# Substitutions in an antibody Fv against a DUF1330 domain-containing protein

The surface covered by the antibody in this study was a mostly helical patch on a DUF1330 domain-containing protein, bordered by a loop. It mixed small hydrophobic side chains and aromatic rings with polar and acidic groups.

Target sequence: MTAYAIAVLRPTPPVHPDVLEYIERVQGTFEPYGGRFLSHGKPGEWVEGERLGDLVVVGFPDLAHAHDWYASPAYQEILPLRADHIPGELVFLEGVPADYDASRTAAVMRSA

Starting heavy-chain and light-chain variable domains: VH: QVQLQESGPGLVKPSQTLSLTCSFSGFSFDTSTVRMGWIRQPSGKGLEWLAYIFVADEIYYNPSLKSRLTISKDTSKNQVSLKITSVTAADTAVYFCARVYFRAFEYWGQGTLVTVSS VL: DIQMTQSTSSLSASVGDRVTITCRASQRIARLLAWYQQKPGKAVKLLIYYASNLQSGVPSRFSGSGSGTDYTLTISSLQQEDFATYFCQQGYIYLFTFGQGTKLEIK

Predicted complex (target, then binder):
């Protein structure tokens, strides 16, 4: 099942040169693990609630590939270039199968 | 059915190089997701990870041992090898190879004892 | 390094007991926690990966739980064959580390 790496980032201008280096290198760290950008910091339309920050979404073939990427020396080497300068959160989410039916989830929750 | 088998010298003299081979069946390096690792256990002690290798030739070593370790693979023979240089009595242990999945050691060999003794 | 601590080195129990073994990481490990069983003269056996995923072929009496830094292995009804040493392991960074082990003995 497809997995998603979702970052909420709260940068403060001006952009540190390390962050620019991170941006230049990060895609090369996840591509060997089947990673691809699905969204990269475009301004979101915050329809409800407060804006949390800049959102980044990377897709992976599954959750195991996402964790292998994050743990890789290639990524760990550049991680401080972002993490030392930008507050934020990173979460991995597992997707759902193509035939997913949300009404079945509601039914399971009612019977719990 | 996944099977792993370690082979090694049994006895090695101090200062020599220890060489280990892991042969496996039930899968091959031809699949792009194969990951293999080496772990050791001194008698009555805990487990210590040594090295692992990913299919994309990404190699990782335990930093405390990195200068003495070399991991390699032979994809045509379904083998992974580990060398440890300049051995001492502290390197006496049972050595295991294992397949890695989801950041865990999924299947282990039965282990091979290596004794470092003059 | 991420240190893995199993605070109990030895635990006595009887067949049929519910047994809980704990493991603490020195930092958050995003549920990349595995549990292993080791018996003398036998290959090491993976029980649980990703904190709570049961490995194929492992009896359902074994379960794992936890998040953040605190993780547990539970055996719901101890069997004779479950007397062994149990290790936790983190896989959060490339540098895998193991707990010291908890030996489960017959009471």
């Amino acid at each position: 099942m497809t997995a998603y790496a979702i970052a909420v980032l709260r940068p403060t201008p001006p952009v540190h040169p390390d962050v620019l280096e991170y941006i230049e290198r990060v895609q090369g760290t996840f591509e060997p693990y089947g990673g691809r950008f699905l969204s990269h910091g475009k301004p979101g339309e915050w329809v409800e609630g407060e804006r949390l920050g800049d959102l980044v979404v990377v897709g992976f073939p599954d959750l195991a590939h996402a964790h292998d990427w994050y743990a890789s020396p290639a990524y760990q080497e550049i991680l401080p270039l972002r993490a030392d300068h930008i507050p934020g959160e990173l979460v991995f989410l597992e997707g759902v199968p193509a035939d997913y039916d949300a009404s079945r989830t509601a039914a399971v929750m009612r019977s719990a | 059915q996944v099977q792993l088998q370690e082979s090694g010298p049994g006895l090695v003299k101090p200062s020599q190089t220890l060489s280990l081979t892991c042969s496996f069946s039930g899968f091959s390096f031809d699949t792009s997701t194969v990951r293999m690792g080496w772990i050791r256990q001194p008698s009555g002690k805990g487990l210590e990870w040594l090295a692992y290798i990913f299919v994309a030739d990404e190699i990782y070593y335990n930093p405390s041992l990195k200068s003495r370790l070399t991991i390699s693979k032979d994809t045509s023979k379904n083998q992974v090898s580990l060398k440890i240089t300049s051995v001492t009595a502290a390197d006496t242990a049972v050595y295991f190879c294992a397949r890695v999945y989801f950041r865990a050691f999924e299947y282990w060999g039965q282990g091979t004892l290596v004794t470092v003794s003059s | 390094d991420i240190q893995m601590t199993q605070s109990t080195s030895s635990l006595s129990a009887s067949v049929g007991d519910r047994v809980t073994i704990t493991c603490r990481a020195s930092q958050r490990i995003a549920r990349l926690l595995a549990w292993y069983q080791q018996k003398p003269g036998k290959a090491v056996k993976l029980l649980i990966y990703y904190a709570s995923n049961l490995q194929s072929g492992v009896p359902s009496r074994f379960s794992g739980s936890g998040s953040g830094t605190d993780y547990t292995l539970t055996i719901s009804s101890l069997q004779q064959e479950d007397f062994a040493t149990y290790f936790c392991q983190q896989g959060y960074i490339y540098l895998f580390t193991f707990g010291q082990g908890t030996k489960l003995e017959i009471k």

All structures and binding outcomes here were predicted by computer, and none was measured. Residues are numbered sequentially along each chain, without an antibody numbering scheme. Each candidate carried one substitution and was compared with the baseline, the best design up to that point. The first baseline was the starting Fv, which could not be placed reliably on the target.

## 1. Light-chain Leu32 to Arg

Changing light-chain Leu32 to Arg, in CDR-L1, reduced predicted binding. A compact hydrophobic side chain became long and positively charged, but neither design had a dependable pose, so contacts could not explain the result. Leucine stayed.

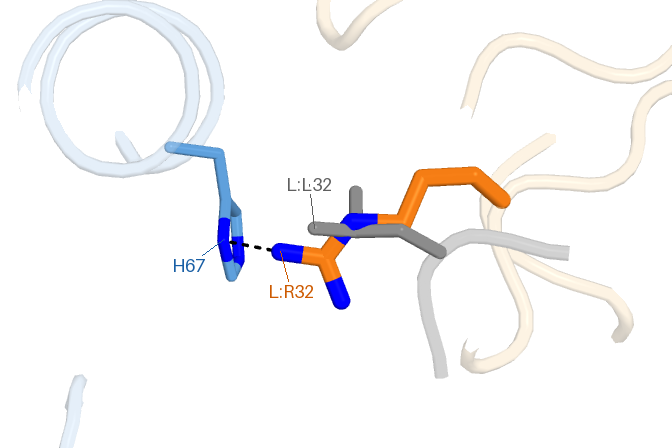
Light-chain Leu32 to Arg beside target His67, with the old side chain in gray, the new one in orange and the target residue in blue. Dashes in these pictures mark polar contacts in a single prediction; a bond that most other predictions lack is treated as absent in the text.

## 2. Light-chain Gly91 to Glu

Light-chain Gly91 to Glu, in CDR-L3, had a negative predicted effect. Glutamate added bulk and charge where there had been no side chain. With both poses uncertain, the cause remained open, and the starting Fv was still the baseline.

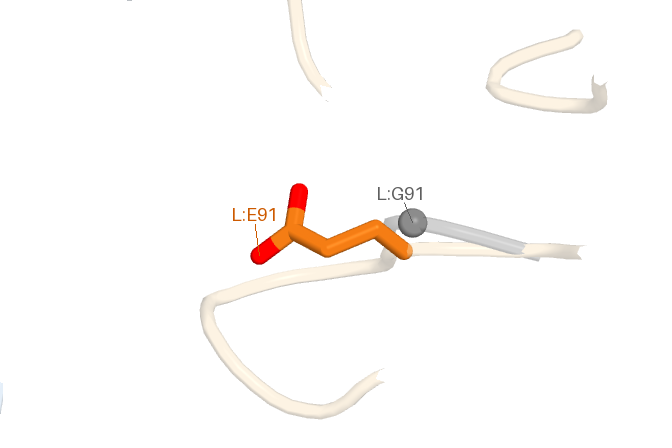
Light-chain Gly91 to Glu, with the old binder overlaid on the new pose and no target residue near enough to draw.

## 3. Heavy-chain Val55 to Ile

Predicted binding improved when heavy-chain Val55, in CDR-H2, was changed to Ile. The Fv now took a well-defined pose, with the isoleucine resting against Pro32 and Tyr33 in the target's loop. Isoleucine keeps valine's branched shape and adds one carbon, which plausibly helped it reach those rings. This candidate became the baseline.

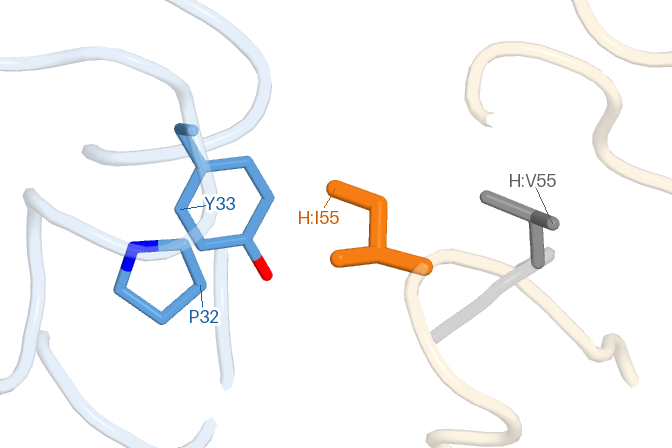
Heavy-chain Val55 to Ile, with target Pro32 and Tyr33.

## 4. Heavy-chain Phe102 to Leu

Heavy-chain Phe102 to Leu, in CDR-H3, greatly improved predicted binding. Phenylalanine had lain against target Leu63, Ala64 and His67, whereas leucine touched only Leu63 and Ala64. Elsewhere, heavy-chain Arg35 gained a hydrogen bond to target His65, heavy-chain Tyr52 gained one to target Asp68, and heavy-chain Phe54 met target His65.

The smaller side chain may have let the heavy chain settle more closely while still covering the hydrophobic spot. Leucine was carried forward alongside heavy-chain Ile55.

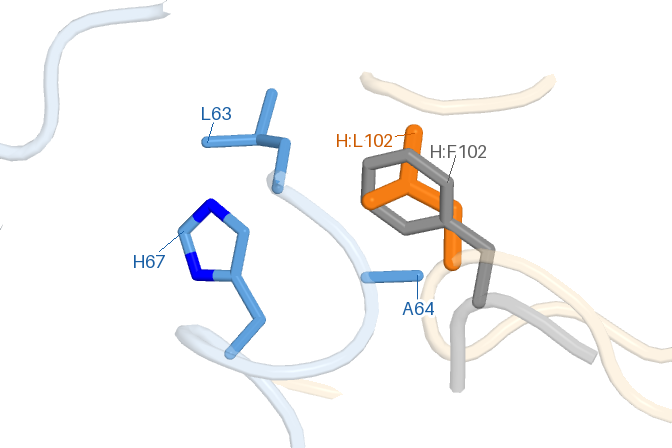
Heavy-chain Phe102 to Leu, with target Leu63, Ala64 and His67.

## 5. Light-chain Gly91 to Tyr

The predicted effect of light-chain Gly91 to Tyr was strongly negative. Glycine had only grazed target Ala71, yet with tyrosine the complex lost its defined pose. The ring may have crowded its surroundings or reshaped CDR-L3, and it was not kept.

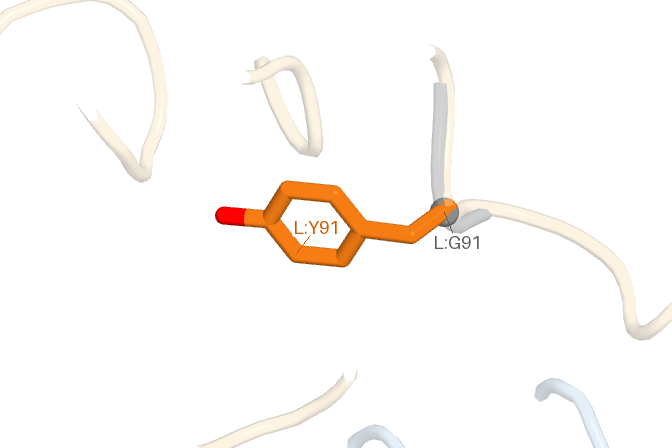
Light-chain Gly91 to Tyr, overlaid on the earlier pose, with no target residue near enough to draw.

## 6. Light-chain Gly91 to Ala

Light-chain Gly91 to Ala sharply reduced predicted binding. In place of glycine's faint contact with target Ala71, there was no reliable pose at all. Since glutamate, tyrosine and even a methyl group were unfavorable, the loop probably depended on glycine's small size or unusual backbone freedom. Glycine was retained.

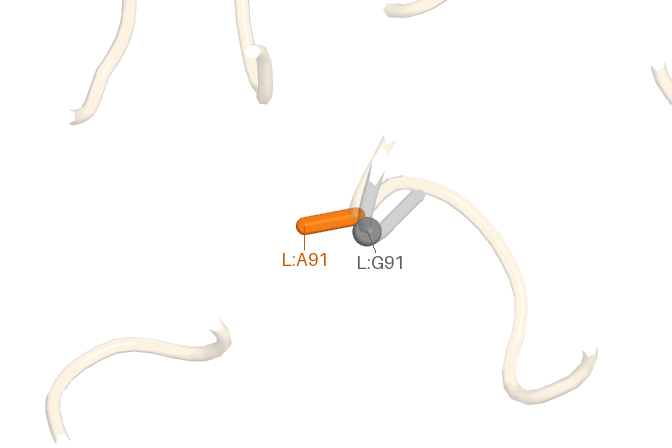
Light-chain Gly91 to Ala, placed on the earlier pose, with no target residue within drawing range.

## 7. Heavy-chain Tyr52 to Arg

With heavy-chain Tyr52 changed to Arg, in CDR-H2, predicted binding was greatly reduced. The hydrogen bond to target Asp68 became a salt bridge. Heavy-chain Glu58 gained a hydrogen bond to target Tyr33, and light-chain Ile93 packed against target Tyr70 and Ala71. However, heavy-chain Phe54 left target His65, and heavy-chain Glu58 left target Pro32.

Heavy-chain Arg103 already paired with target Asp68, so another positive charge may have cost more to bury than it returned. The baseline kept its tyrosine.

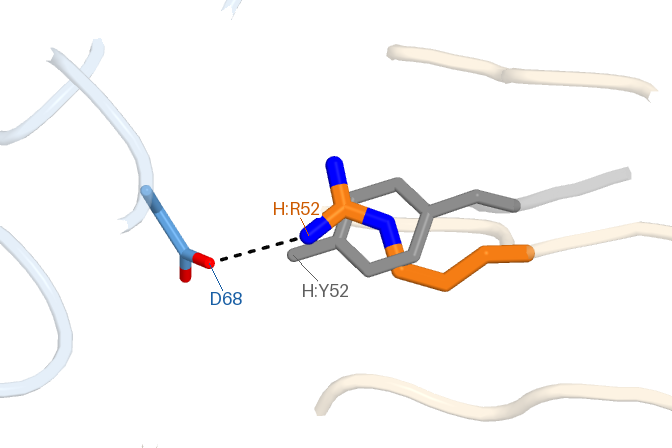
Heavy-chain Tyr52 to Arg, with target Asp68.

## 8. Light-chain Ile93 to Leu

Light-chain Ile93 to Leu, in CDR-L3, had a large negative predicted effect. Isoleucine had merely brushed target Ala71 and Gln76, but the leucine candidate could not be positioned with confidence. The two side chains are isomers, which suggested that the position of the branch mattered. The baseline stood.

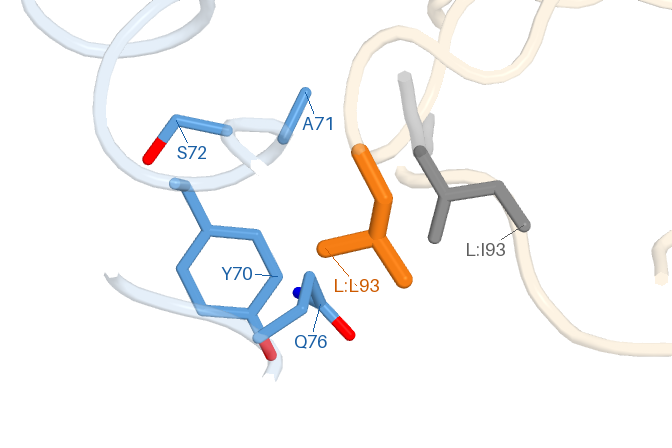
Light-chain Ile93 to Leu, overlaid on the earlier pose, with target Tyr70, Ala71, Ser72 and Gln76.

## 9. Heavy-chain Arg103 to Met

Changing heavy-chain Arg103 to Met, in CDR-H3, strongly reduced predicted binding. Arginine had lain along target His67 and Asp68 and formed a salt bridge with the aspartate. Methionine, which is long but uncharged, gave no trustworthy pose. Loss of the charge pair was a likely cause, and the candidate was dropped.

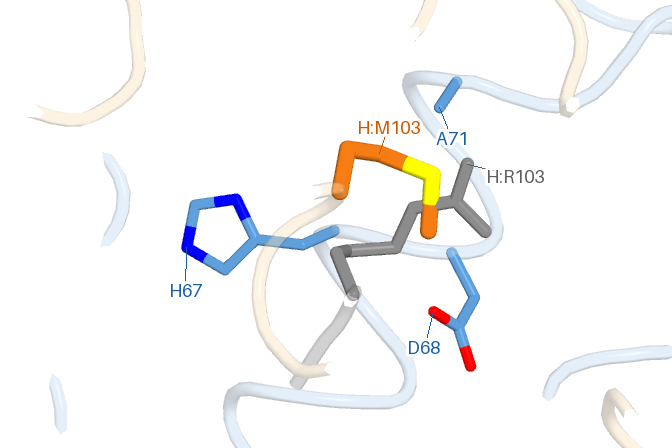
Heavy-chain Arg103 to Met, with target His67, Asp68 and Ala71.

## 10. Heavy-chain Arg103 to Ile

Predicted binding was much reduced by heavy-chain Arg103 to Ile. Isoleucine could offer neither arginine's reach along target His67 nor its salt bridge to target Asp68, and the pose became uncertain. Together with the methionine result, this suggested that hydrophobic bulk could not replace arginine, which remained.

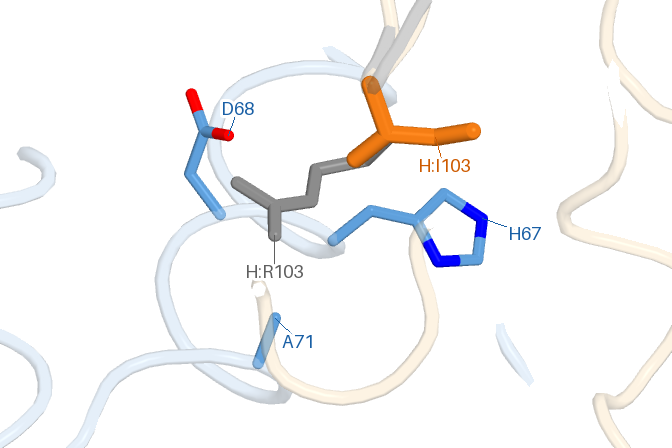
Heavy-chain Arg103 to Ile, overlaid on the earlier pose, with target His67, Asp68 and Ala71.

## 11. Light-chain Leu32 to Tyr

Light-chain Leu32 to Tyr greatly reduced predicted binding. Leucine had simply rested on target His67. Tyrosine hydrogen-bonded to that residue's backbone and side chain and extended the packing to target Tyr70 and Ala71. Light-chain Tyr92 also engaged target Gln76, and light-chain Ile93 formed a backbone hydrogen bond with target Ala71.

Meanwhile, heavy-chain Glu58, Tyr60 and Arg103 lost their packing against target Pro32, Pro73 and His67, respectively. The larger ring may have shifted the Fv at the heavy chain's expense, a reason to read local gains against the whole interface. Leucine was kept.

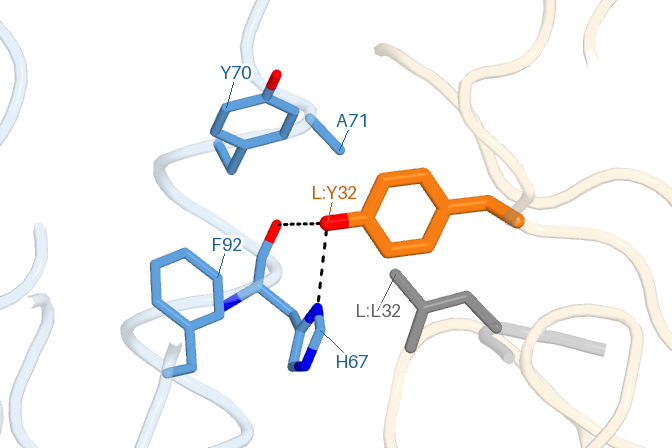
Light-chain Leu32 to Tyr, with target His67, Tyr70, Ala71 and Phe92.

## 12. Light-chain Ile93 to Asn

For light-chain Ile93 to Asn, the predicted effect was strongly negative. Both residues made only glancing contact with target Ala71 and Gln76, so the contacts did not explain it. Asparagine and leucine both lack isoleucine's branch next to the backbone, which may have helped shape CDR-L3. Isoleucine stayed.

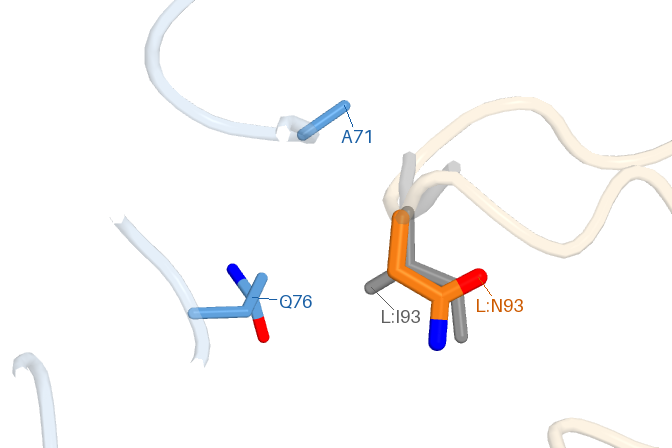
Light-chain Ile93 to Asn, with target Ala71 and Gln76.

## 13. Light-chain Tyr50 to Trp

Light-chain Tyr50 to Trp, in CDR-L2, sharply reduced predicted binding. Tyrosine had covered target Leu63 and His67 and hydrogen-bonded to the histidine. Tryptophan left the pose unresolved, perhaps because its ring system was too broad and lacked the hydroxyl. The substitution was set aside.

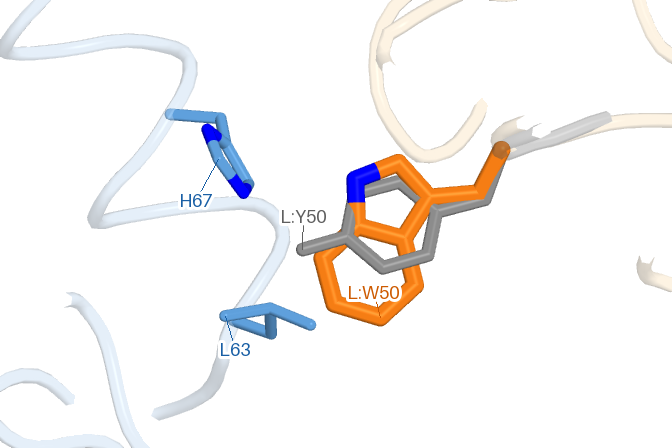
Light-chain Tyr50 to Trp, overlaid on the earlier pose, with target Leu63 and His67.

## 14. Light-chain Leu32 to His

Changing light-chain Leu32 to His had a large negative predicted effect. Leucine's packing against target His67 gave way to a complex with no dependable pose. Arginine, tyrosine and histidine had all fared worse than leucine, suggesting a preference for a compact, nonpolar side chain. The baseline did not change.

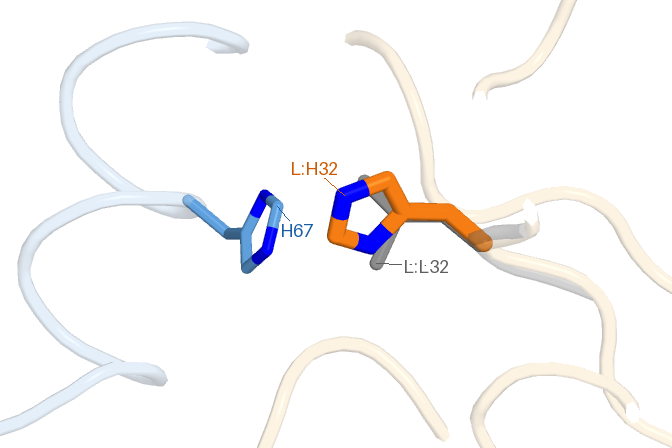
Light-chain Leu32 to His, placed on the earlier pose, with target His67.

## 15. Heavy-chain Tyr60 to Val

Heavy-chain Tyr60 to Val, in CDR-H2, improved predicted binding. Valine preserved the contact with target Pro73, while heavy-chain Phe54 traded target His65 for Ala71, Ser72 and Pro73. Heavy-chain Glu58 stopped packing against target Pro32, as did heavy-chain Arg103 against target Asp68.

A small hydrophobic group apparently sufficed for the proline, and removing the tyrosine ring may have made room for the phenylalanine. This candidate became the baseline.

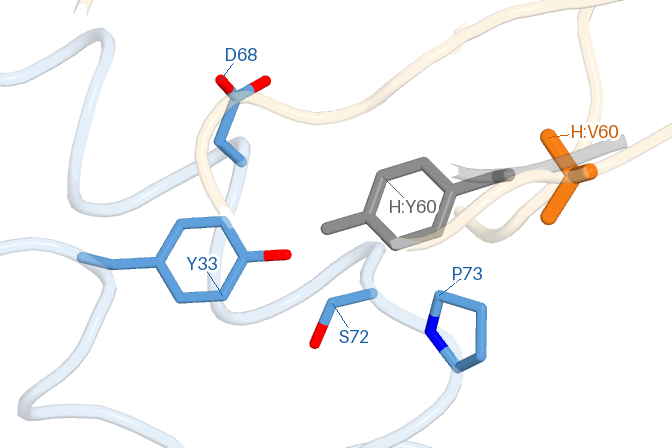
Heavy-chain Tyr60 to Val, with target Tyr33, Asp68, Ser72 and Pro73.

## 16. Light-chain Tyr50 to Ala

Predicted binding was greatly reduced by light-chain Tyr50 to Ala. Alanine made no consistent target contact, giving up tyrosine's packing against target Leu63 and His67 and its hydrogen bond. Heavy-chain Ile55 also lost its packing with target His65, and light-chain Ile93 with target Tyr70 and Ala71. With larger and smaller replacements both unfavorable, tyrosine's size and hydroxyl seemed well matched to this spot, and it was retained.

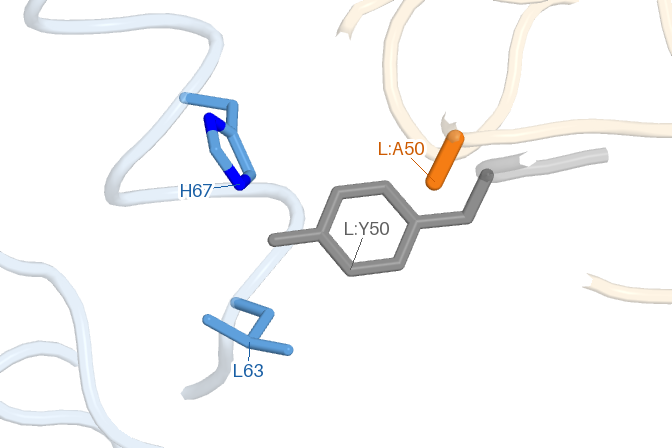
Light-chain Tyr50 to Ala, with target Leu63 and His67.

## The resulting design

Candidate 15 was the best overall, combining heavy-chain Val55 to Ile, Phe102 to Leu and Tyr60 to Val with the original light chain. Its predicted binding was greatly improved over the start, and its interface was modelled with confidence.

Final sequences: VH: QVQLQESGPGLVKPSQTLSLTCSFSGFSFDTSTVRMGWIRQPSGKGLEWLAYIFIADEIVYNPSLKSRLTISKDTSKNQVSLKITSVTAADTAVYFCARVYLRAFEYWGQGTLVTVSS VL: DIQMTQSTSSLSASVGDRVTITCRASQRIARLLAWYQQKPGKAVKLLIYYASNLQSGVPSRFSGSGSGTDYTLTISSLQQEDFATYFCQQGYIYLFTFGQGTKLEIK

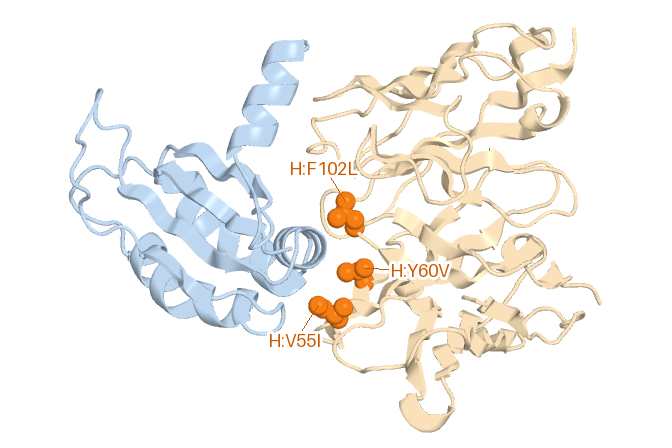
The whole final complex, with the target in pale blue, the binder in pale orange and the side chains that differ from the start as orange spheres.

## What this target wanted from a binder

In the heavy chain, the predictions favored closely sized aliphatic side chains: Ile55 against target Tyr33 and His65, Leu102 against target Leu63 and Ala64, and Val60 against target Pro73. The ring of heavy-chain Phe54, never varied, packed broadly between target Tyr33 and Pro73.

Target Asp68 was a polar focus. In the final model it took a hydrogen bond from heavy-chain Tyr52 and a salt bridge from heavy-chain Arg35. Heavy-chain Arg103 was favored over hydrophobic replacements while it paired with that aspartate, although in the final model it touched only target Ala71.

In the light chain, the predictions favored the ring and hydroxyl of Tyr50 and the nonpolar Leu32, both against target His67. They also favored light-chain Gly91 and Ile93, in the loop that met target Tyr70, Ala71 and Gln76.

They argued against adding a side chain at light-chain position 91, polar bulk at light-chain 32 or positive charge at heavy-chain 52, and against resizing light-chain Tyr50. New hydrogen bonds and salt bridges did not improve predicted binding in the candidates where they came with lost packing elsewhere in the heavy chain.